Side-chain swaps in a minibinder against a CheY-like protein

The target, a CheY-like chemotaxis protein from Leeuwenhoekiella: MPETPTTLSVLAVDDNKLNLILLSQLLKLLGLSSDLAYSGAEAIEKAKFNDYQVIFMDIHMPEIDGFMATQEIRKYNQDVLIFALSADTTKPAIQKGLKSGMNAYLSKPITKDRLVAVLKEYLGDAIISLSA

The starting binder, 68 residues long: QSSEQLYEEILIMKQILQLILEEIDELEAMNPKTEDERKKKRKEYINARQQYEVFSRDYREEVRKYLQ

Backbone model:
Amino acid sequence: MPETPTTLSVLAVDDNKLNLILLSQLLKLLGLSSDLAYSGAEAIEKAKFNDYQVIFMDIHMPEIDGFMATQEIRKYNQDVLIFALSADTTKPAIQKGLKSGMNAYLSKPITKDRLVAVLKEYLGDAIISLSA
Amino acid sequence: QSSEQLYEEILIMKQILQLILEEIDELEAMNPKTEDERKKKRKEYINARQQYEVFSRDYREEVRKYLQ
């Protein structure tokens, strides 16, 4: 048996390697693993060929940003949870994220507590197996 | 048991802090040649410093819980 009773398929997207490593490690503290994408184009491709339940989507990426990547993913997947990650928390930026099809807009830097909160809100308490 | 899990989490958080410090050191050693490179370095440096501040605070809180 390769997995525990409940596994969450997660994609983490950011063009900054440090940000991806940090998010990956924060998810690991919660008992979760993730695939990584280093661009909007890679995110679109991986989301097309994998059934992710959650995508953490950085906004500011060169070429294809998080808004554009979300719009592309939404053309064929209305169910995946897409959470924006951005240092820009202005109302216009948040509104644009939601209009692009994102489910929530999270501020950077992301923290363990913020990850727990959003995952519990959208997926319930059982999905996070280790809260200690 | 729970104490062992908390200790393992603290070790992982310590490794994360070291990775952030290594990135800050690398950014400080860079010599950007163009204005675009200077803006990118500054943005990445601010990002790494902010990550350090938040994560070091969370790390200290987790250590405090362990020592109780």
């Amino acid at each position: 048996m390769p997995e525990t009773p409940t596994t969450l398929s997660v994609l983490a997207v950011d063009d900054n390697k440090l940000n991806l490593i940090l998010l990956s490690q924060l998810l690991k503290l919660l008992g979760l693993s993730s695939d990584l994408a280093y661009s909007g184009a890679e995110a679109i491709e991986k989301a097309k060929f994998n059934d992710y339940q959650v995508i953490f989507m950085d906004i500011h990426m060169p070429e294809i940003d998080g808004f554009m990547a979300t719009q592309e993913i939404r053309k064929y997947n209305q169910d995946v949870l897409i959470f924006a990650l951005s240092a820009d928390t202005t109302k216009p930026a948040i509104q644009k994220g939601l209009k692009s099809g994102m489910n929530a807009y999270l501020s950077k830097p992301i923290t363990k507590d913020r990850l727990v909160a959003v995952l519990k809100e959208y997926l319930g308490d059982a999905i996070i197996s280790l809260s200690a | 048991q729970s104490s062992e899990q908390l200790y393992e989490e603290i070790l992982i958080m310590k490794q994360i802090l070291q990775l952030i410090l290594e990135e800050i050191d690398e950014l400080e050693a860079m010599n950007p040649k163009t204005e675009d490179e200077r803006k990118k370095k500054r943005k990445e440096y601010i990002n790494a410093r902010q990550q350090y501040e938040v994560f070091s605070r969370d790390y200290r809180e987790e250590v405090r819980k362990y020592l109780q």

The site is a largely greasy patch formed by the target's helical residues L18, I21, L22, L26 and L29 and its loop residue P109, with polar N16, N19, Q25 and K112 nearby. All structures and binding changes here come from computation, and none has been observed in an experiment.

The binder presents two helices. On helix 1, E9 forms a salt bridge with target K112 and joins I12 against target L29, I16 rests on target L22 and Q25, I20 meets target L22, and E23 meets target L18. On helix 2, N47 and Q51 hydrogen-bond to target N19, while Q51, V54 and F55 lie against target L22, P109 and L26, respectively. Each round makes swaps in the best binder so far, called the reference.

1. Bearing I16->R + L19->V + E44->Q, the binder is predicted to bind the target much less strongly. No reliable pose emerges. Binder L19 and E44 only graze the target in the reference, whereas I16 sits on target L22 and Q25. A charge forced against leucine is a plausible culprit, although the swaps are not tested separately.

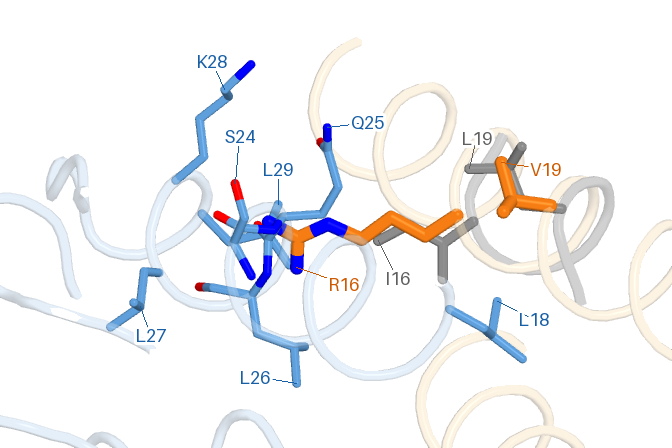
I16->R + L19->V laid onto the reference pose near target L18, Q25 and L26, with old side chains gray, new ones orange and target residues blue. Dashes in these pictures mark polar contacts in a single prediction; some don't hold up in repeat predictions, and the text doesn't count them.

2. E9->A + I20->D + N47->I makes predicted binding weaker. The variant cannot be placed with confidence, but each swap removes something useful. Alanine cannot form the salt bridge to target K112, aspartate brings charge to the spot facing target L22, and isoleucine has no side-chain group to hydrogen-bond with target N19.

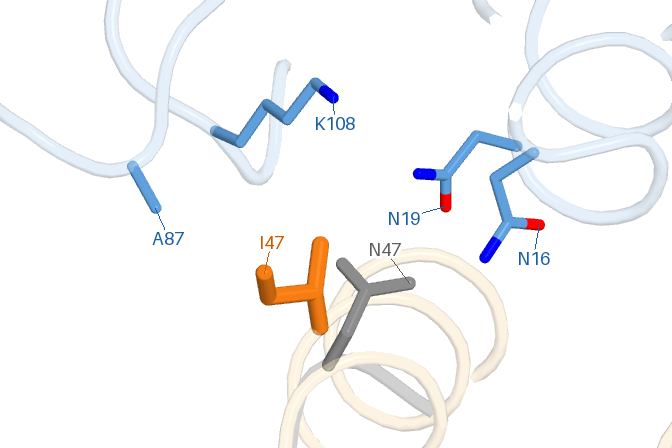
N47->I beside target N16, N19, A87 and K108.

3. F55->L appears in the model to impair binding to the target. The phenylalanine lies against target L26, and with leucine there the pose becomes uncertain. Both side chains are hydrophobic, so this lone swap suggests that shape matters: a branched chain may not substitute for a flat ring.

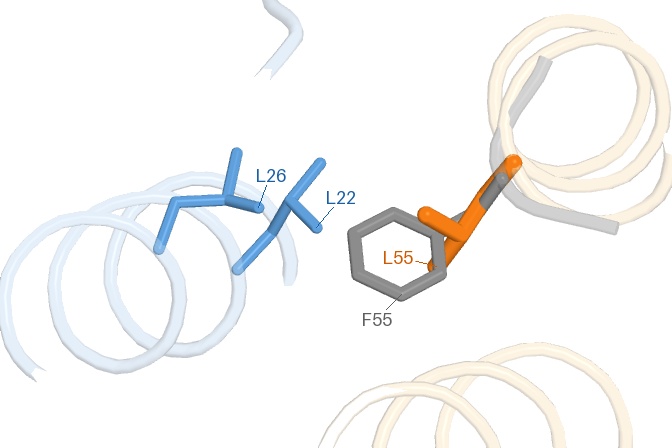
F55->L with target L22 and L26.

4. Once L6->M + Q50->A + Q51->F is introduced, the design becomes a weaker binder in the prediction. Its position on the target is unresolved. Binder L6 and Q50 have little or no contact to lose, so suspicion falls on position 51, where phenylalanine adds bulk and cannot keep the hydrogen bond to target N19.

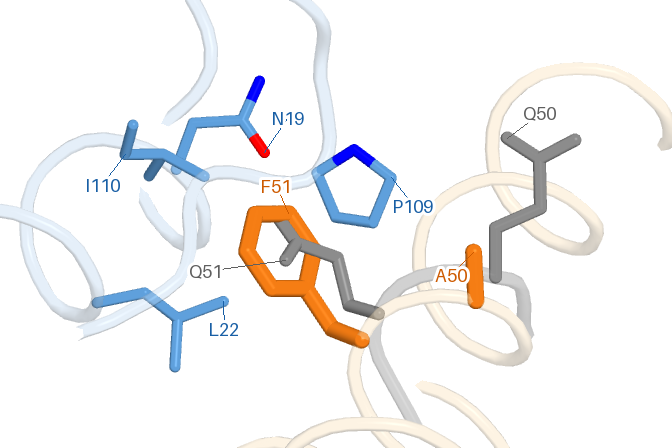
Q51->F + Q50->A near target N19, L22, P109 and I110.

5. In the V54->Y + F55->L + E62->T variant, computed recognition of the target is far poorer than in the reference. No trustworthy complex results. F55->L is already unfavorable alone. In addition, tyrosine may crowd target P109 where the small valine fits, and threonine replaces an acid lightly touching target K112.

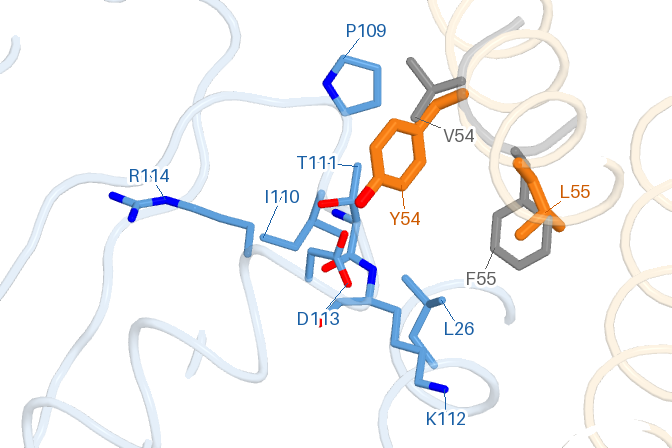
V54->Y + F55->L laid onto the reference pose near target L26, P109, I110 and T111.

6. Bearing Q5->F + K43->L + F55->L, the binder is expected to bind less strongly. The pose is again uncertain. Binder Q5 and K43 merely brush target L130 and H60, and making these edge positions hydrophobic does not offset the loss of the ring against target L26.

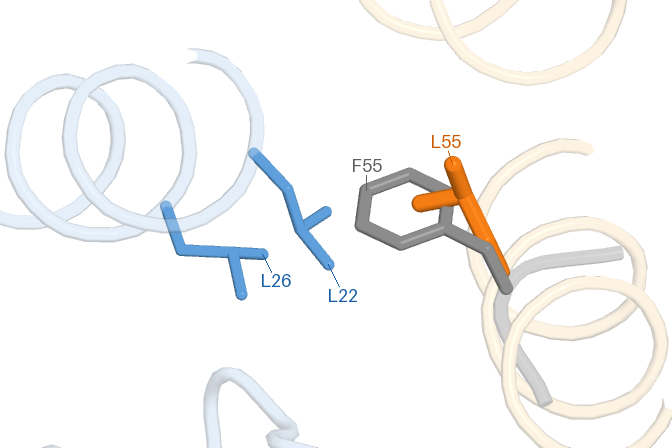
F55->L next to target L22 and L26.

7. N47->H makes modelled binding much weaker. The asparagine hydrogen-bonds to target N19, and the histidine variant finds no dependable placement. Histidine can also form hydrogen bonds, so polarity alone seems insufficient here. The size and geometry of the small amide probably matter.

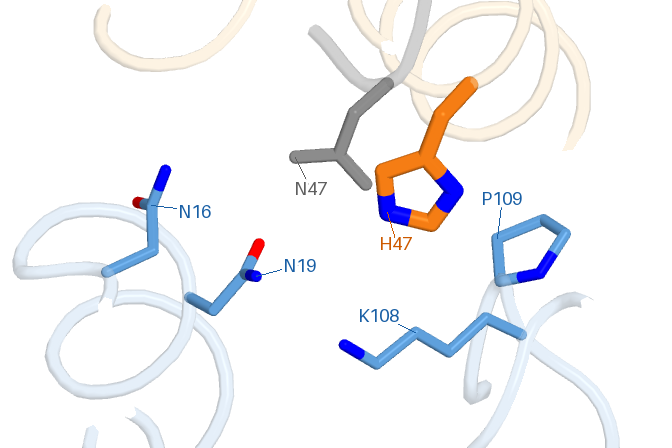
N47->H among target N16, N19, K108 and P109.

8. Q15->R + D25->A + Q51->N appears in the model to improve binding greatly. Binder N51, one carbon shorter than glutamine, keeps the hydrogen bond to target N19 and the contact with target L22. Binder R15 just reaches target Q25, position 25 stays off the interface, and I16 loses touch with target L22. These contacts do not explain so large a gain. All three swaps enter the reference.

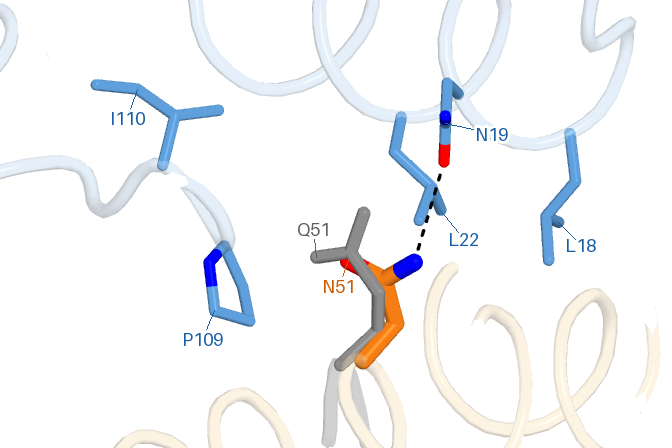
Q51->N with target L18, N19, L22 and P109.

9. Once Q1->L + K43->Y + F55->V is introduced, the design becomes a much weaker binder by prediction. No clear pose survives. In the current reference, binder Q1 leans on target S131, K43 skims target H60, and F55 covers target L22 and L26. Valine is probably too short to replace that ring, though the other swaps may contribute.

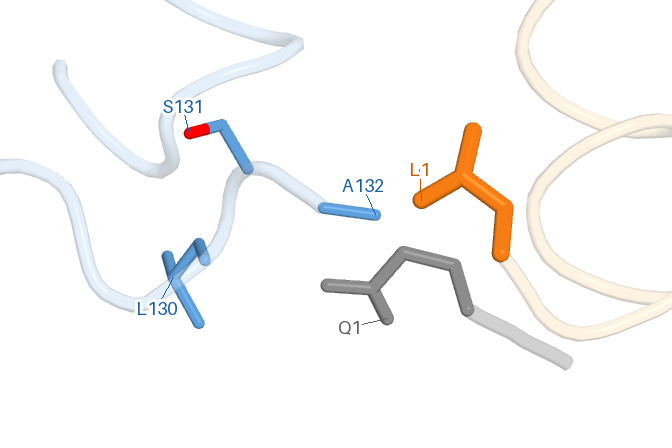
Q1->L near target L130, S131 and A132.

10. In the I20->L + N47->H + F55->M variant, predicted recognition is far poorer than in the reference. The model cannot settle on an arrangement. The side chains facing target L22 and L26 stay hydrophobic but change shape. N47->H, so costly alone in round 7, could account for the result, so we learn little about its companions.

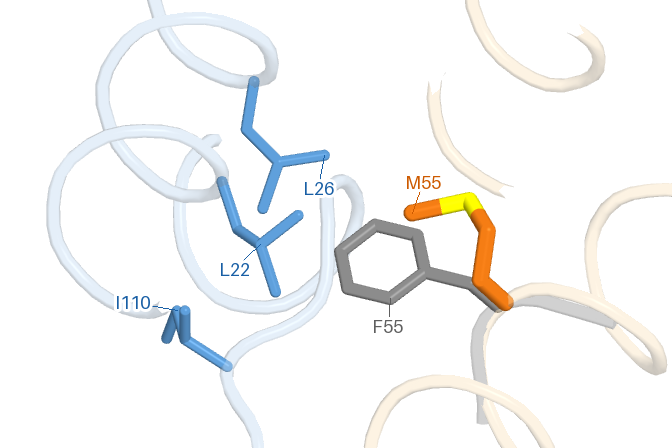
F55->M laid onto the reference pose beside target L22, L26 and I110.

11. Bearing I16->M, the binder is predicted to bind more strongly. The isoleucine by now contacts only target Q25, whereas methionine also reaches target L22 and L26. Its longer, flexible chain seems to fit between the leucines. Elsewhere, binder I20 gains contact with target L18, and N51 with target P109. M16 is carried forward.

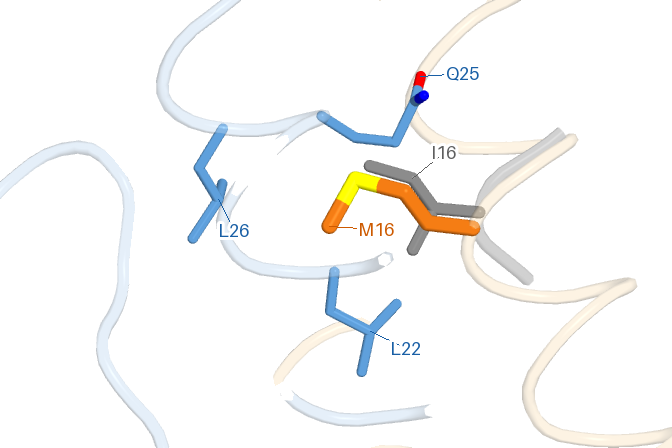
I16->M with target L22, Q25 and L26.

12. M16->W + E44->N + F55->N makes computed binding much weaker. Binder W16 keeps the methionine's contacts, adds target L29 and hydrogen-bonds to target Q25, while N44 gains a hydrogen bond to target N16. Binder N55, however, no longer engages the target. Uncovering target L22 and L26 there may outweigh the additions, or tryptophan may fit poorly. More contacts do not guarantee a better design.

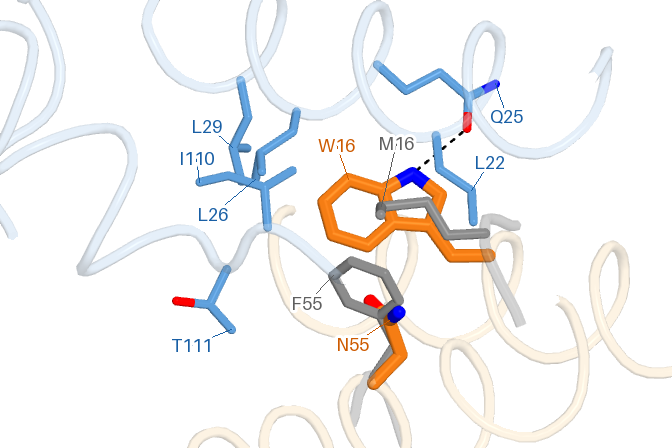
M16->W + F55->N near target L22, Q25, L26 and L29.

13. I12->A + N51->Q + D58->Y appears in the model to impair binding. Alanine hardly reaches target L29, which the isoleucine covers. Binder Q51 still hydrogen-bonds to target N19 but loses target P109, and position 58 trades a faint contact with target T111 for one with K112. Thinner packing on both helices is a likely explanation.

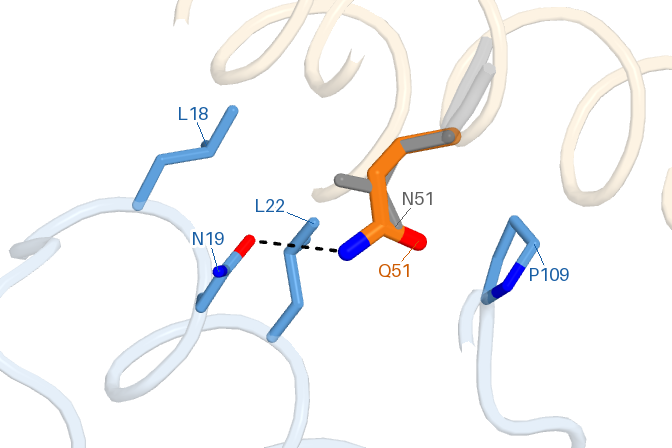
N51->Q with target L18, N19, L22 and P109.

14. Once Q5->E is introduced, the design is predicted to be neither a noticeably tighter nor a weaker binder. The glutamine only brushes target A132, and glutamate makes no lasting contact, so the added charge seems to matter little. The reference keeps Q5.

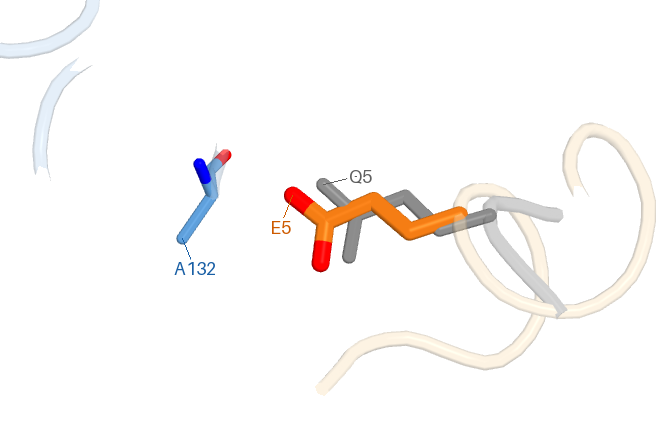
Q5->E near target A132.

15. In the L19->G + Q50->H + N51->Q variant, modelled recognition is far poorer than in the reference. Binder H50 settles against target P109, but Q51 again lets go of that proline. Glycine at binder position 19 loses a light contact with target I21 and may also destabilize helix 1. Both returns to Q51 fare badly, which hints at a preference for asparagine without isolating it.

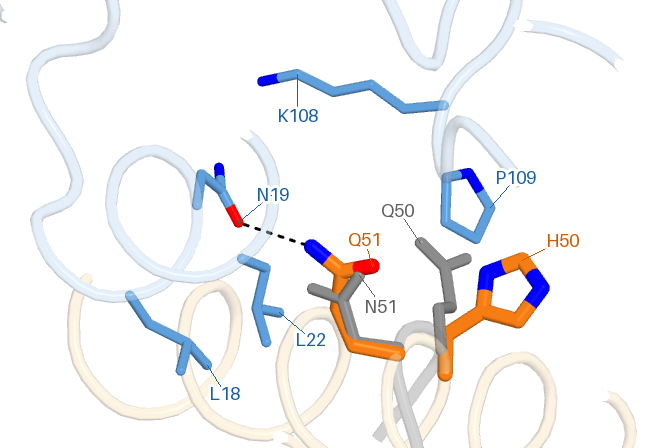
N51->Q + Q50->H around target N19, L22, K108 and P109.

16. Bearing I20->V + N51->I + D58->N, the binder is expected to bind much less strongly. The shorter V20 keeps target L18 but loses L22. Binder I51 lies against both leucines, yet gives up target P109 and the hydrogen bond to target N19. Position 58 still only grazes target T111. Extra grease seems a poor exchange for a matched polar partner.

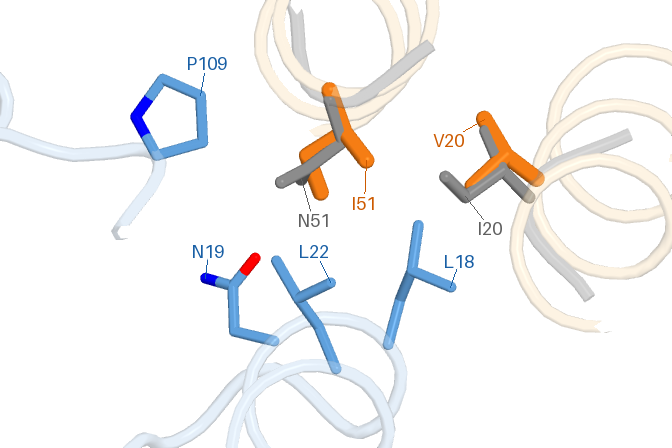
N51->I + I20->V with target L18, N19, L22 and P109.

17. I12->T + L19->I + A48->Y makes predicted binding much weaker. Binder T12 still meets target L29, and I19 fits more closely against target I21. The large Y48 contacts target L18 and hydrogen-bonds to target N16, but binder N51 loses its hydrogen bond to target N19. The tyrosine may be displacing its helix 2 neighbor, and threonine offers L29 a less hydrophobic surface.

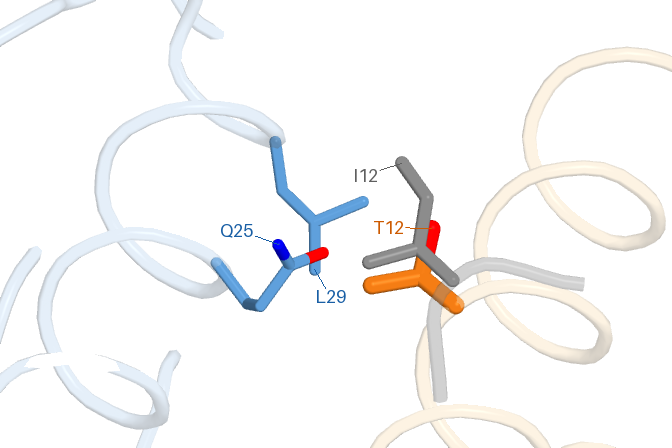
I12->T beside target Q25 and L29.

18. E8->R + L19->I + F55->H appears in the model to improve binding. Position 8 stays off the interface, and binder I19 turns a glancing contact with target I21 into a firm one. Binder H55 keeps a flat ring on target L26, though it loses L22, and I20 loses target L18. The I21 contact may help, but it also occurs in round 17, and no single swap can be credited. All three are kept.

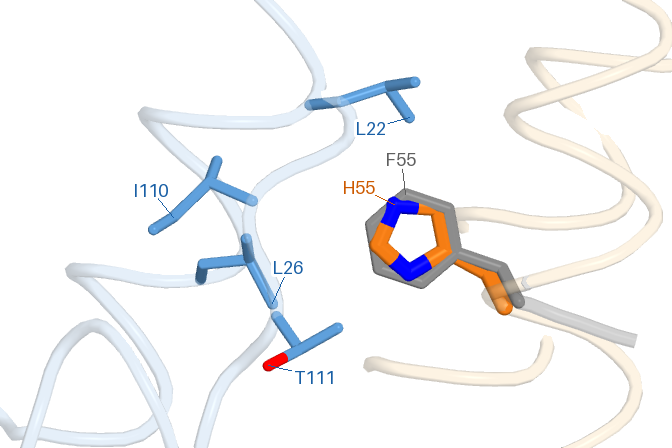
F55->H with target L22, L26, I110 and T111.

The best design overall is that of round 18, carrying E8->R + Q15->R + I16->M + L19->I + D25->A + Q51->N + F55->H. It has a confidently modelled interface and is predicted to bind far more strongly than the start.

Its sequence: QSSEQLYREILIMKRMLQIILEEIAELEAMNPKTEDERKKKRKEYINARQNYEVHSRDYREEVRKYLQ

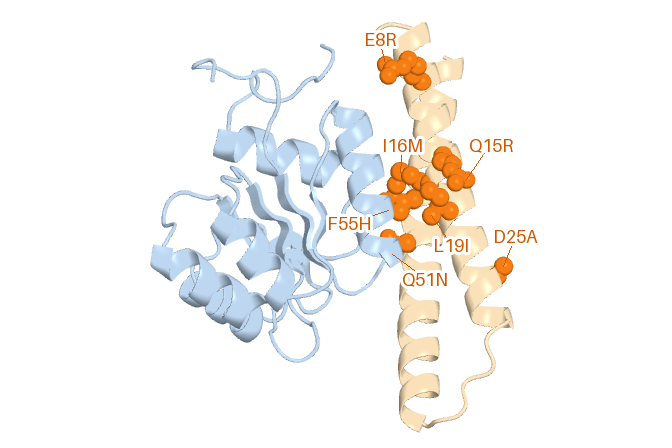
The final complex, with the target pale blue, the binder pale orange and side chains that differ from the start as orange spheres.

The predictions favor a hydrophobic stripe along binder helix 1: I12 and M13 on target L29, M16 across target L22, Q25 and L26, I19 on target I21, and I20 on target L22. The long, flexible methionine at 16 is the one gain traced to a single swap. At the stripe's ends, binder E9 pairs with target K112 and E23 rests against target L18.

On helix 2, they favor small amides at 47 and 51, both hydrogen-bonding to target N19, with a compact V54 against target P109. Position 55 seems to want a flat ring, phenylalanine or histidine, over target L26.

The clearest things to avoid are histidine at 47 and leucine at 55, each predicted to weaken binding on its own. Evidence from combined swaps also argues against charge at 16 or 20, smaller side chains at 12 or 20, hydrophobic residues at 51, and bulk at 48 or 54. In these predictions, new contacts at the rim do not make up for disturbing the hydrogen bonds to target N19 or the cover over its neighboring leucines.